User: What is the target?

Model: It is a PRD domain-containing protein from Lacticaseibacillus paracasei, possibly just one domain of it. The binder is a nanobody.

User: These are the starting sequences.

Target: MRLVDQYLVRTVGERDSEMFLIHLSVALERSHKQEPVDALPDNLWAEVTADPAYQKALSIWQHVAASRPVEFSDFETRYIIMHLVNILRRG

Nanobody: QVQLVETGGGLVQAGGSLRLSCAASGRTFSLYAMAWFRQAPGTEREFVALILSDGRTNYADSVKGRFVISRDNDKNMAYLQMNSLKSEDTAIYYCGAGYGRDEGFLVDRLDYLYWGQGTQVTVSS

The two are predicted to dock like this:
Amino acid sequence: MRLVDQYLVRTVGERDSEMFLIHLSVALERSHKQEPVDALPDNLWAEVTADPAYQKALSIWQHVAASRPVEFSDFETRYIIMHLVNILRRG
Amino acid sequence: QVQLVETGGGLVQAGGSLRLSCAASGRTFSLYAMAWFRQAPGTEREFVALILSDGRTNYADSVKGRFVISRDNDKNMAYLQMNSLKSEDTAIYYCGAGYGRDEGFLVDRLDYLYWGQGTQVTVSS
């Protein structure tokens, strides 16, 4: 089932939310197939968490994750948060 | 923190060549995938070419065989050699630095953390 969230559209706009949801759908399929996910390298993750947009990206993800029946791994979650930071940095 | 600056854009006749350069600041350049995207007026920014940290490359179908991406990790540079230019190649070209789980996602902008300001390429007939 495709996950659609009006909150995303209002927060980041329609085009960016569509692109993000495609990445999320692929991550969901990977989780269903139990495929391994390589960790985002620690130094890149450190850059993500240090970004001024990180707190907002984390808040957006927490809203989105609360509405889902499936949990993502910590590794997948890091990539998802990175994608949200990249959207918000355009700003 | 990485800052990217593109150079090498300009006006060129159809069939001609240009070489774009992307200078990067920062010590982690060798870790990133580097890419070129382009945007024509009234369109979305579209993928052109990427080069992974290990040198593997991928190209949009519209530029295969005409464009060559390369990188020099010692100089923190990425390059786009554009040959056999066509009027439809006219656009602002952007250099991006990013990271992704697999090559399939490196063809859209969500895997790119940093962008340059862009350089204009204009191909006249």

Where is the site?

Model: It spans several helices and a loop around target residues 37 to 41, mixing nonpolar and charged side chains. Numbering is sequential along each chain, not by an antibody scheme. All structures and effects here are computed, and none is measured experimentally.

User: With the starting nanobody as the running best, what does L31N do?

Model: L31, in CDR1, only grazes target N43. The mutation is predicted to be deleterious. The variant has no reliable pose, and so slight an original contact does not explain why.

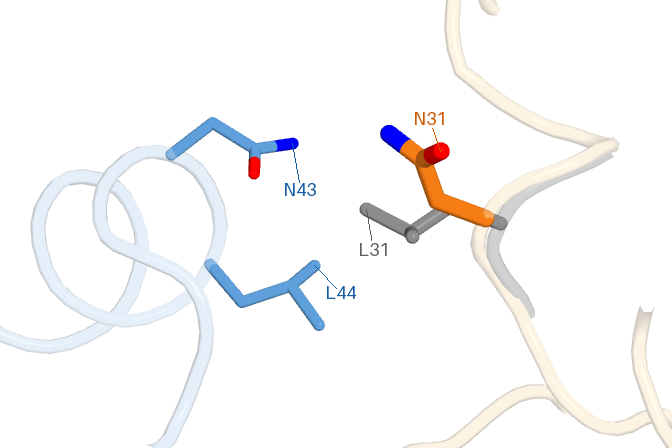
L31N near target N43 and L44, with the old side chain gray, the new one orange and target residues blue. These views use one predicted model apiece and draw its polar contacts as dashes; a bond that most other predictions lack is treated as absent in the text.

User: What about Y32R, Y99M and R109E together?

Model: Y32 rests on target L44 and hydrogen-bonds to E47. In CDR3, Y99 lies against target L40, P41, L44 and Y79, while R109 pairs with D16, touches M19 and sits near the like-charged R90. The variant underperforms in silico, and its placement is uncertain. Losing two aromatic rings or putting an acid near target D16 could each hurt, but their effects cannot be separated.

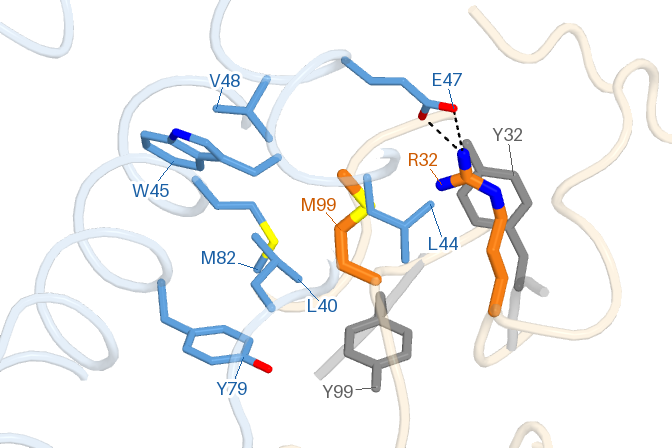
Y99M and Y32R with target L40, L44, E47 and Y79.

User: How does R101H fare?

Model: R101, in CDR3, forms a salt bridge with target E76 and leans on Y79, but sits close to the positive R30. The predicted effect is negative, with no dependable pose. A mostly uncharged histidine would ease the repulsion and give up the salt bridge, perhaps without enough in return.

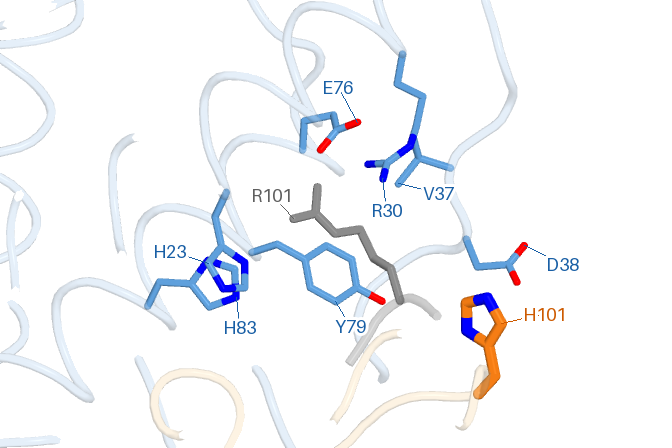
R101H laid onto the earlier design's pose, among target R30, V37, E76 and Y79.

User: And R109H?

Model: This replaces the arginine that pairs with target D16 and touches M19. It underperforms in silico, and the complex is not modelled with confidence. Histidine probably lacks the reach and steady charge to keep that pairing.

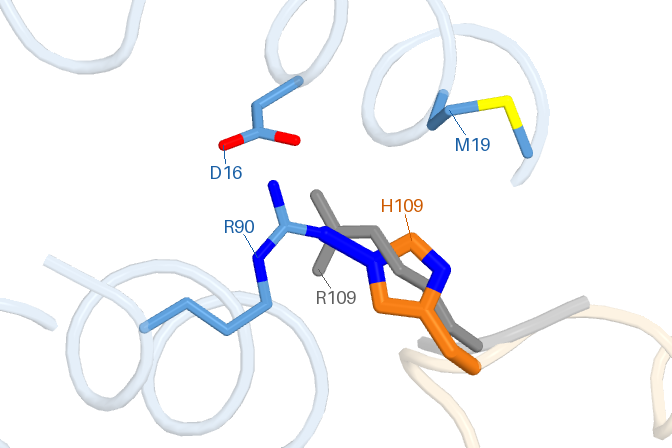
R109H beside target D16, M19 and R90.

User: What happens with R101Q?

Model: The arginine again leaves its contacts with target E76 and Y79. The mutation is predicted to be deleterious, and no convincing pose emerges. Glutamine is long and polar but neutral, so removing the charge near target R30 appears insufficient by itself.

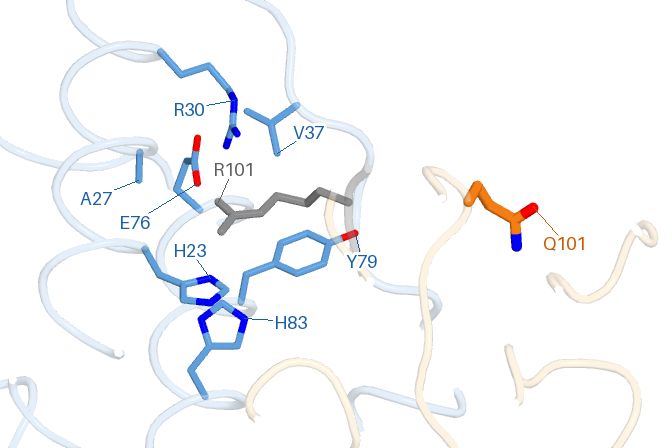
R101Q laid onto the earlier design's pose, with target R30, E76 and Y79.

User: How about R101T?

Model: A short, branched side chain takes over from the arginine beside target E76 and Y79. The predicted effect is negative. The pose is too uncertain to read contacts from, but simply shortening this residue does not seem to help.

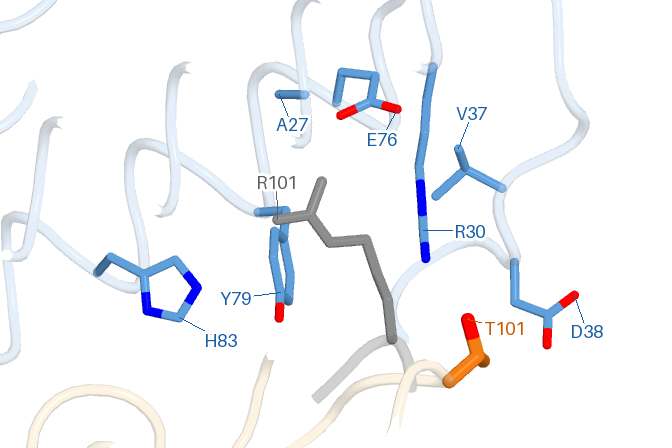
R101T near target R30, V37, E76 and Y79.

User: What does F105M do?

Model: F105, in CDR3, makes no consistent contact with the target. The variant underperforms in silico and has no trustworthy pose. Contacts offer no explanation, though the ring might help shape the binder's loop.

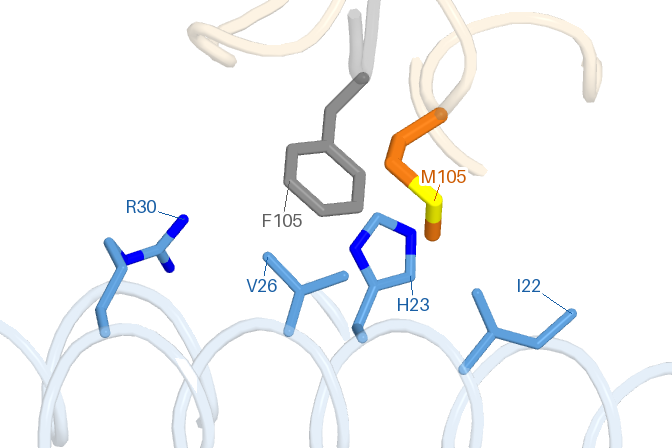
F105M with target I22, H23, V26 and R30.

User: And L110W?

Model: L110, in CDR3, nestles among target M19, F20, H23, H83 and I87, with a backbone hydrogen bond to N86. The mutation is predicted to be deleterious, leaving the placement unresolved. Tryptophan may be too bulky for a pocket that already surrounds leucine.

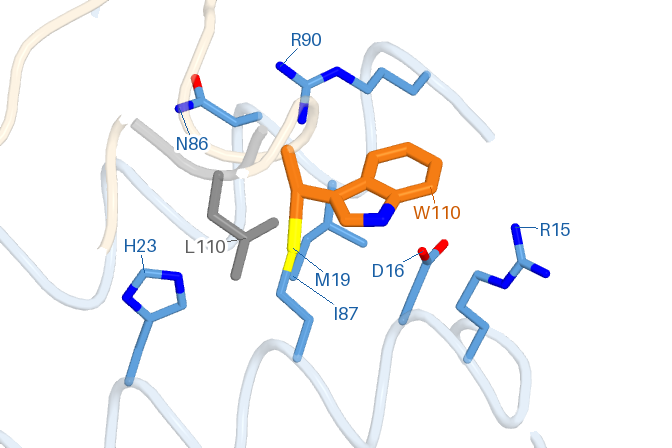
L110W among target M19, H23, N86 and I87.

User: What about combining L31M, Y32S and D108N?

Model: L31 brushes target N43, and Y32 contacts L44 and E47. D108, in CDR3, lies against target M19 and H23 and hydrogen-bonds to the latter. The predicted effect is negative, without a credible pose. Serine cannot match tyrosine's surface, and asparagine may pair differently with the histidine, but no single mutation can be blamed.

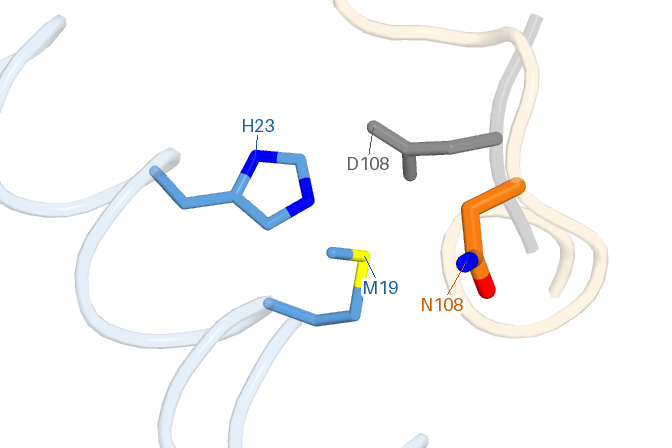
D108N beside target M19 and H23.

User: How does F105I compare with the running best?

Model: It replaces the phenylalanine that has no stable target contact. The variant underperforms in silico, with its pose in doubt. Like methionine, isoleucine is nonpolar, so that property alone seems insufficient here.

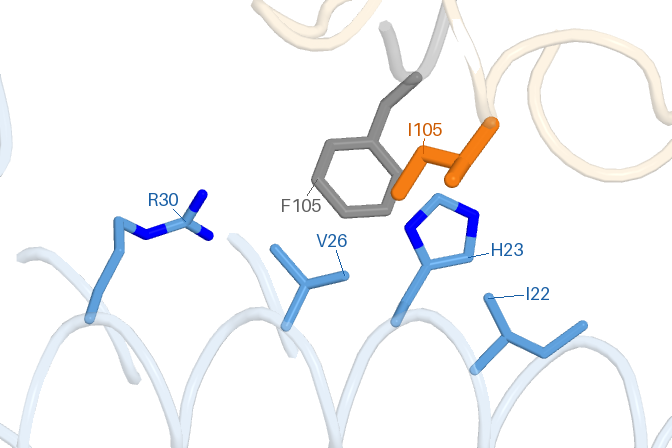
F105I near target I22, H23, V26 and R30.

User: What is the effect of R109K?

Model: The arginine that pairs with target D16 becomes another positive residue. The mutation is predicted to be deleterious, and the binder cannot be placed reliably. Together with the histidine result, this suggests that arginine's length and broad hydrogen-bonding tip matter beyond its charge.

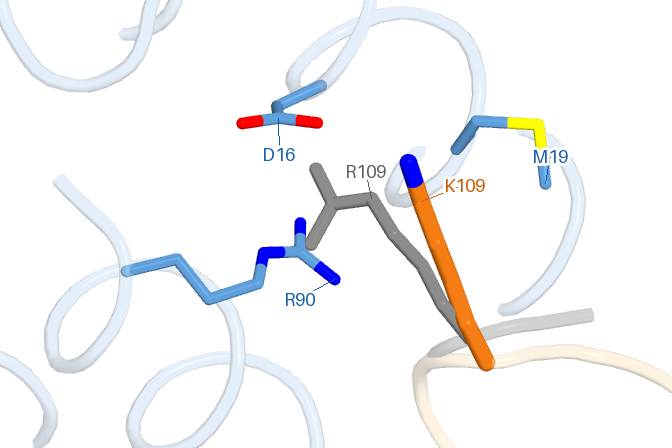
R109K with target D16, M19 and R90.

User: And L31Y?

Model: The leucine that skims target N43 becomes a larger aromatic residue. The predicted effect is negative, and no firm pose results. The contacts do not reveal why both asparagine and tyrosine fall short of leucine.

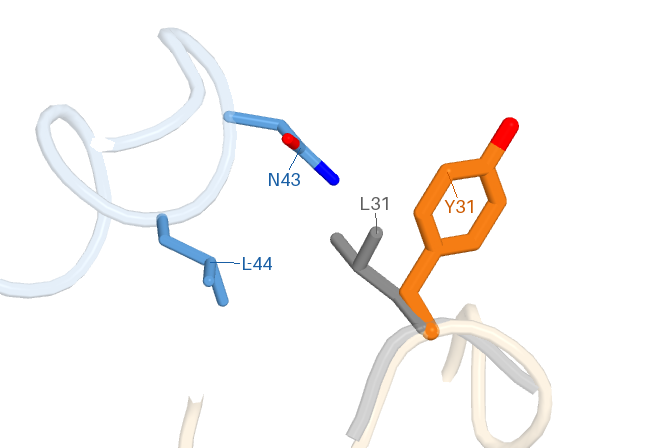
L31Y laid onto the earlier design's pose, near target N43 and L44.

User: What do L31T, D108A and L110R do together?

Model: L31 is marginal to the interface, D108 hydrogen-bonds to target H23, and L110 occupies the pocket around M19 and I87. The variant underperforms in silico and lacks a dependable pose. Alanine cannot make that side-chain hydrogen bond, and arginine would bring charge into a largely nonpolar pocket. Either could contribute, as could L31T.

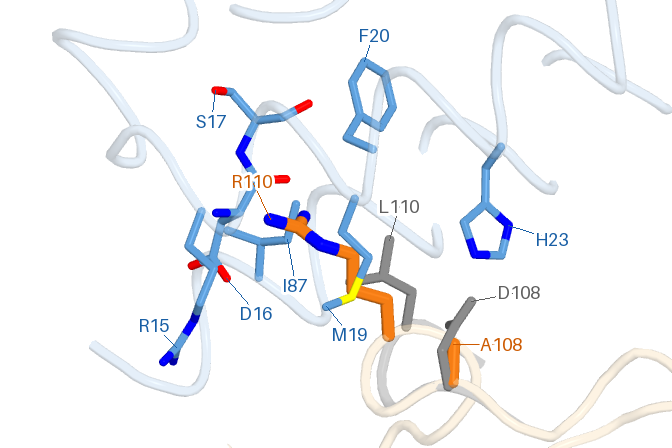
L110R and D108A laid onto the earlier design's pose, with target M19, F20, H23 and I87.

User: What about R101P?

Model: R101 still pairs with target E76, touches Y79 and lies near R30. The mutation is predicted to be beneficial, and this variant becomes the running best. P101 fits against target R30, V37 and Y79, while binder L113 gains contact with target M82. Histidine, glutamine and threonine also remove the charge, so the gain probably comes from proline's compact nonpolar ring or its stiffening of CDR3.

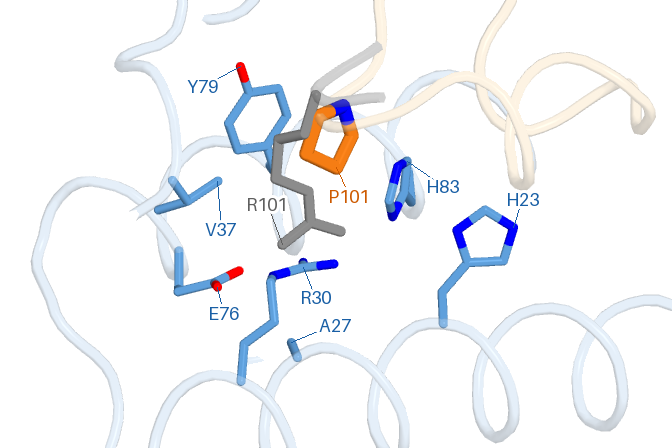
R101P among target R30, V37, E76 and Y79.

User: On that background, what do T28L, G100T and F105Y do?

Model: T28 grazes target N43 and E47, G100 brushes Y79, and F105 now rests against H23 and V26. The variant outperforms the running best in silico, so all three mutations carry forward.

L28 settles against target N43, T100 still only brushes Y79, and Y105 contacts V26. Binder Y99 gains a hydrogen bond to the backbone of target D38, and binder L106 meets target I22 and H23, while binder D102 loses a salt bridge with target R30. The added packing may outweigh that loss, but no mutation earns the credit alone.

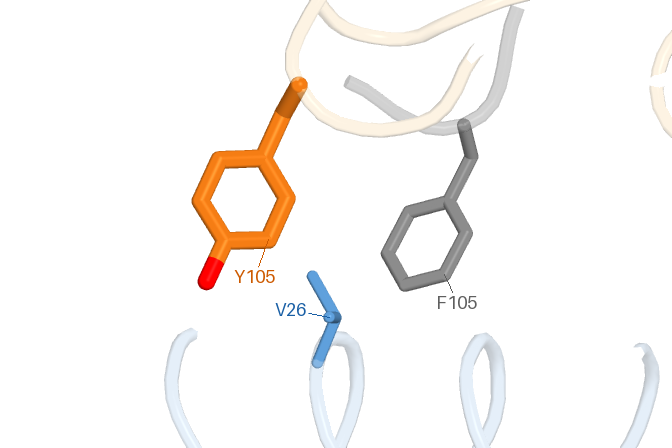
F105Y beside target V26, with the old binder laid onto the new pose.

User: What does L113W do?

Model: L113, in CDR3, lies against target N86 and R89, with a backbone hydrogen bond to R89. The predicted effect is strongly positive, making this the running best.

W113 keeps those contacts, reaches target L44, E47, V48, M82 and V85, and hydrogen-bonds to E47. Its broad ring seems to fill a hollow between helices that leucine leaves partly empty, while the ring NH suits the nearby acid. Binder Y114 also settles against target L44 and E47, and binder D102 regains its salt bridge. Binder L28 and Y32 lose their packing against the target, and binder Y99 loses its bond to target D38.

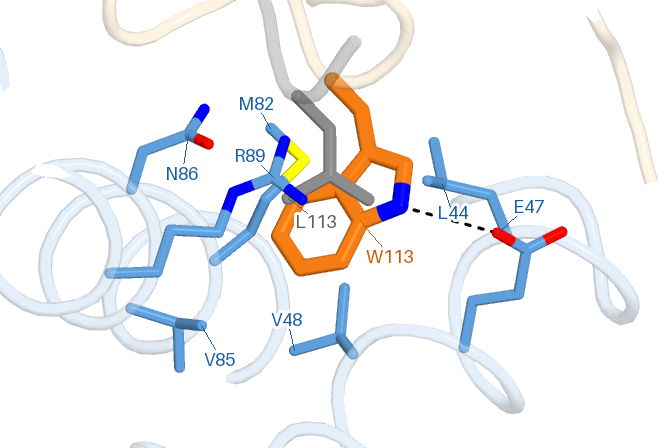
L113W among target L44, E47, V48, M82, V85, N86 and R89.

User: And W113S from there?

Model: W113 spans that hollow and bonds to target E47. The variant underperforms by a wide margin in silico, so tryptophan stays. S113 hydrogen-bonds to target N86 and keeps the backbone bond to R89, but the ring's packing is gone. Binder P101, Y112 and Y114 lose contacts too, and those recovered by binder L28 and Y32 apparently cannot compensate. This supports the idea that the hollow needs filling.

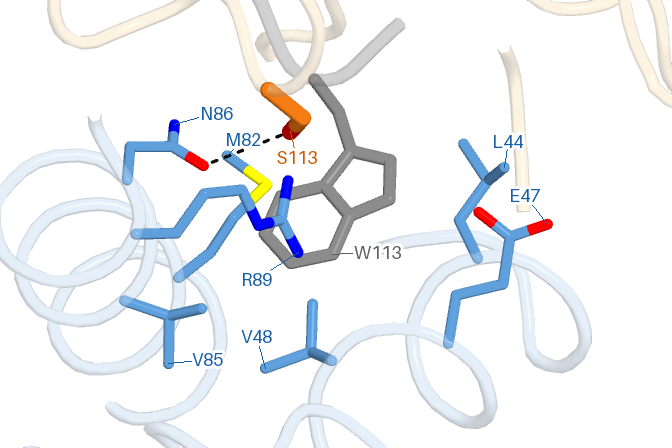
W113S with target L44, E47, V48, M82, V85, N86 and R89.

User: What about Y105K?

Model: In the running best, Y105 has no persistent target contact. The mutation is predicted to be strongly deleterious and is not kept. K105 touches target V26, but the hydrogen bonds from binder D111 to target H83 and from binder W113 to target E47 disappear. The effect looks indirect: as the methionine and isoleucine variants also suggest, an aromatic ring here may support the shape of CDR3.

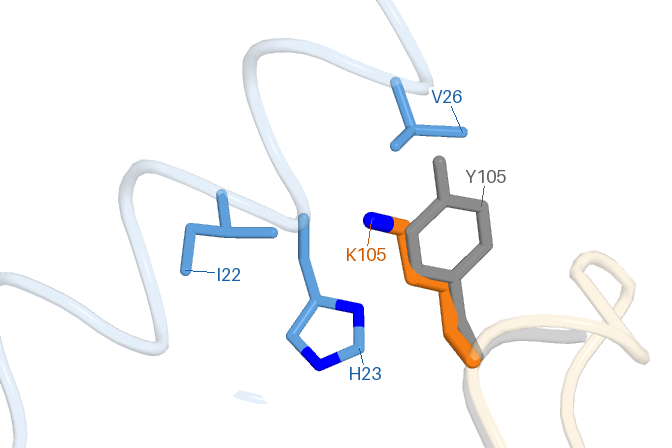
Y105K near target I22, H23 and V26.

User: Which design is best overall?

Model: It is the one carrying T28L, G100T, R101P, F105Y and L113W. It far outperforms the starting nanobody in silico and has a confidently modelled interface, though whether it really binds is unknown.

Final sequence: QVQLVETGGGLVQAGGSLRLSCAASGRLFSLYAMAWFRQAPGTEREFVALILSDGRTNYADSVKGRFVISRDNDKNMAYLQMNSLKSEDTAIYYCGAGYTPDEGYLVDRLDYWYWGQGTQVTVSS

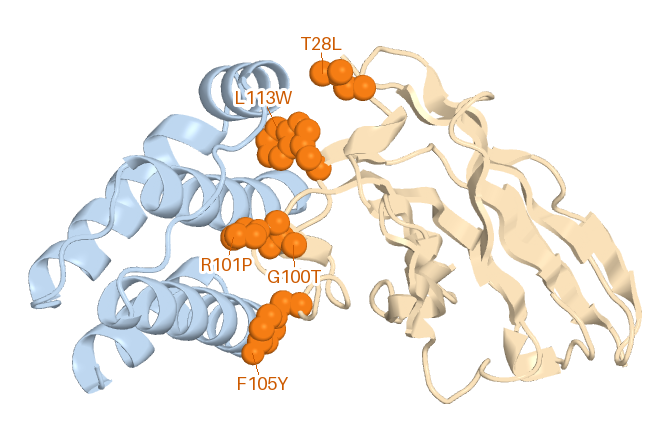
The final complex, with the target pale blue, the binder pale orange and side chains that differ from the start as orange spheres.

User: What does this target want from a binder?

Model: The predictions favor an interface carried mainly by CDR3. The clearest preference is for tryptophan at binder position 113, filling the hollow lined by target L44, V48, M82 and V85 and bonding to E47. They also favor proline at 101 against target R30, V37 and Y79, leucine at 110 in the pocket around target M19 and I87, and arginine at 109 opposite target D16. Position 105 seems to need an aromatic ring even without steady contact.

Binder Y99 and Y114 add aromatic packing, while binder D102, D108 and D111 pair with target R30, H23 and H83 respectively. None of these is tested alone, so their importance is less certain, as is that of binder L28 and T100.

The predictions argue against a small residue at 113, tryptophan at 110, lysine or histidine at 109, the polar replacements tried at 101, nonaromatic residues at 105, and asparagine or tyrosine at 31. Most of those variants lack a reliable pose, so the direction of their effects is clearer than the cause.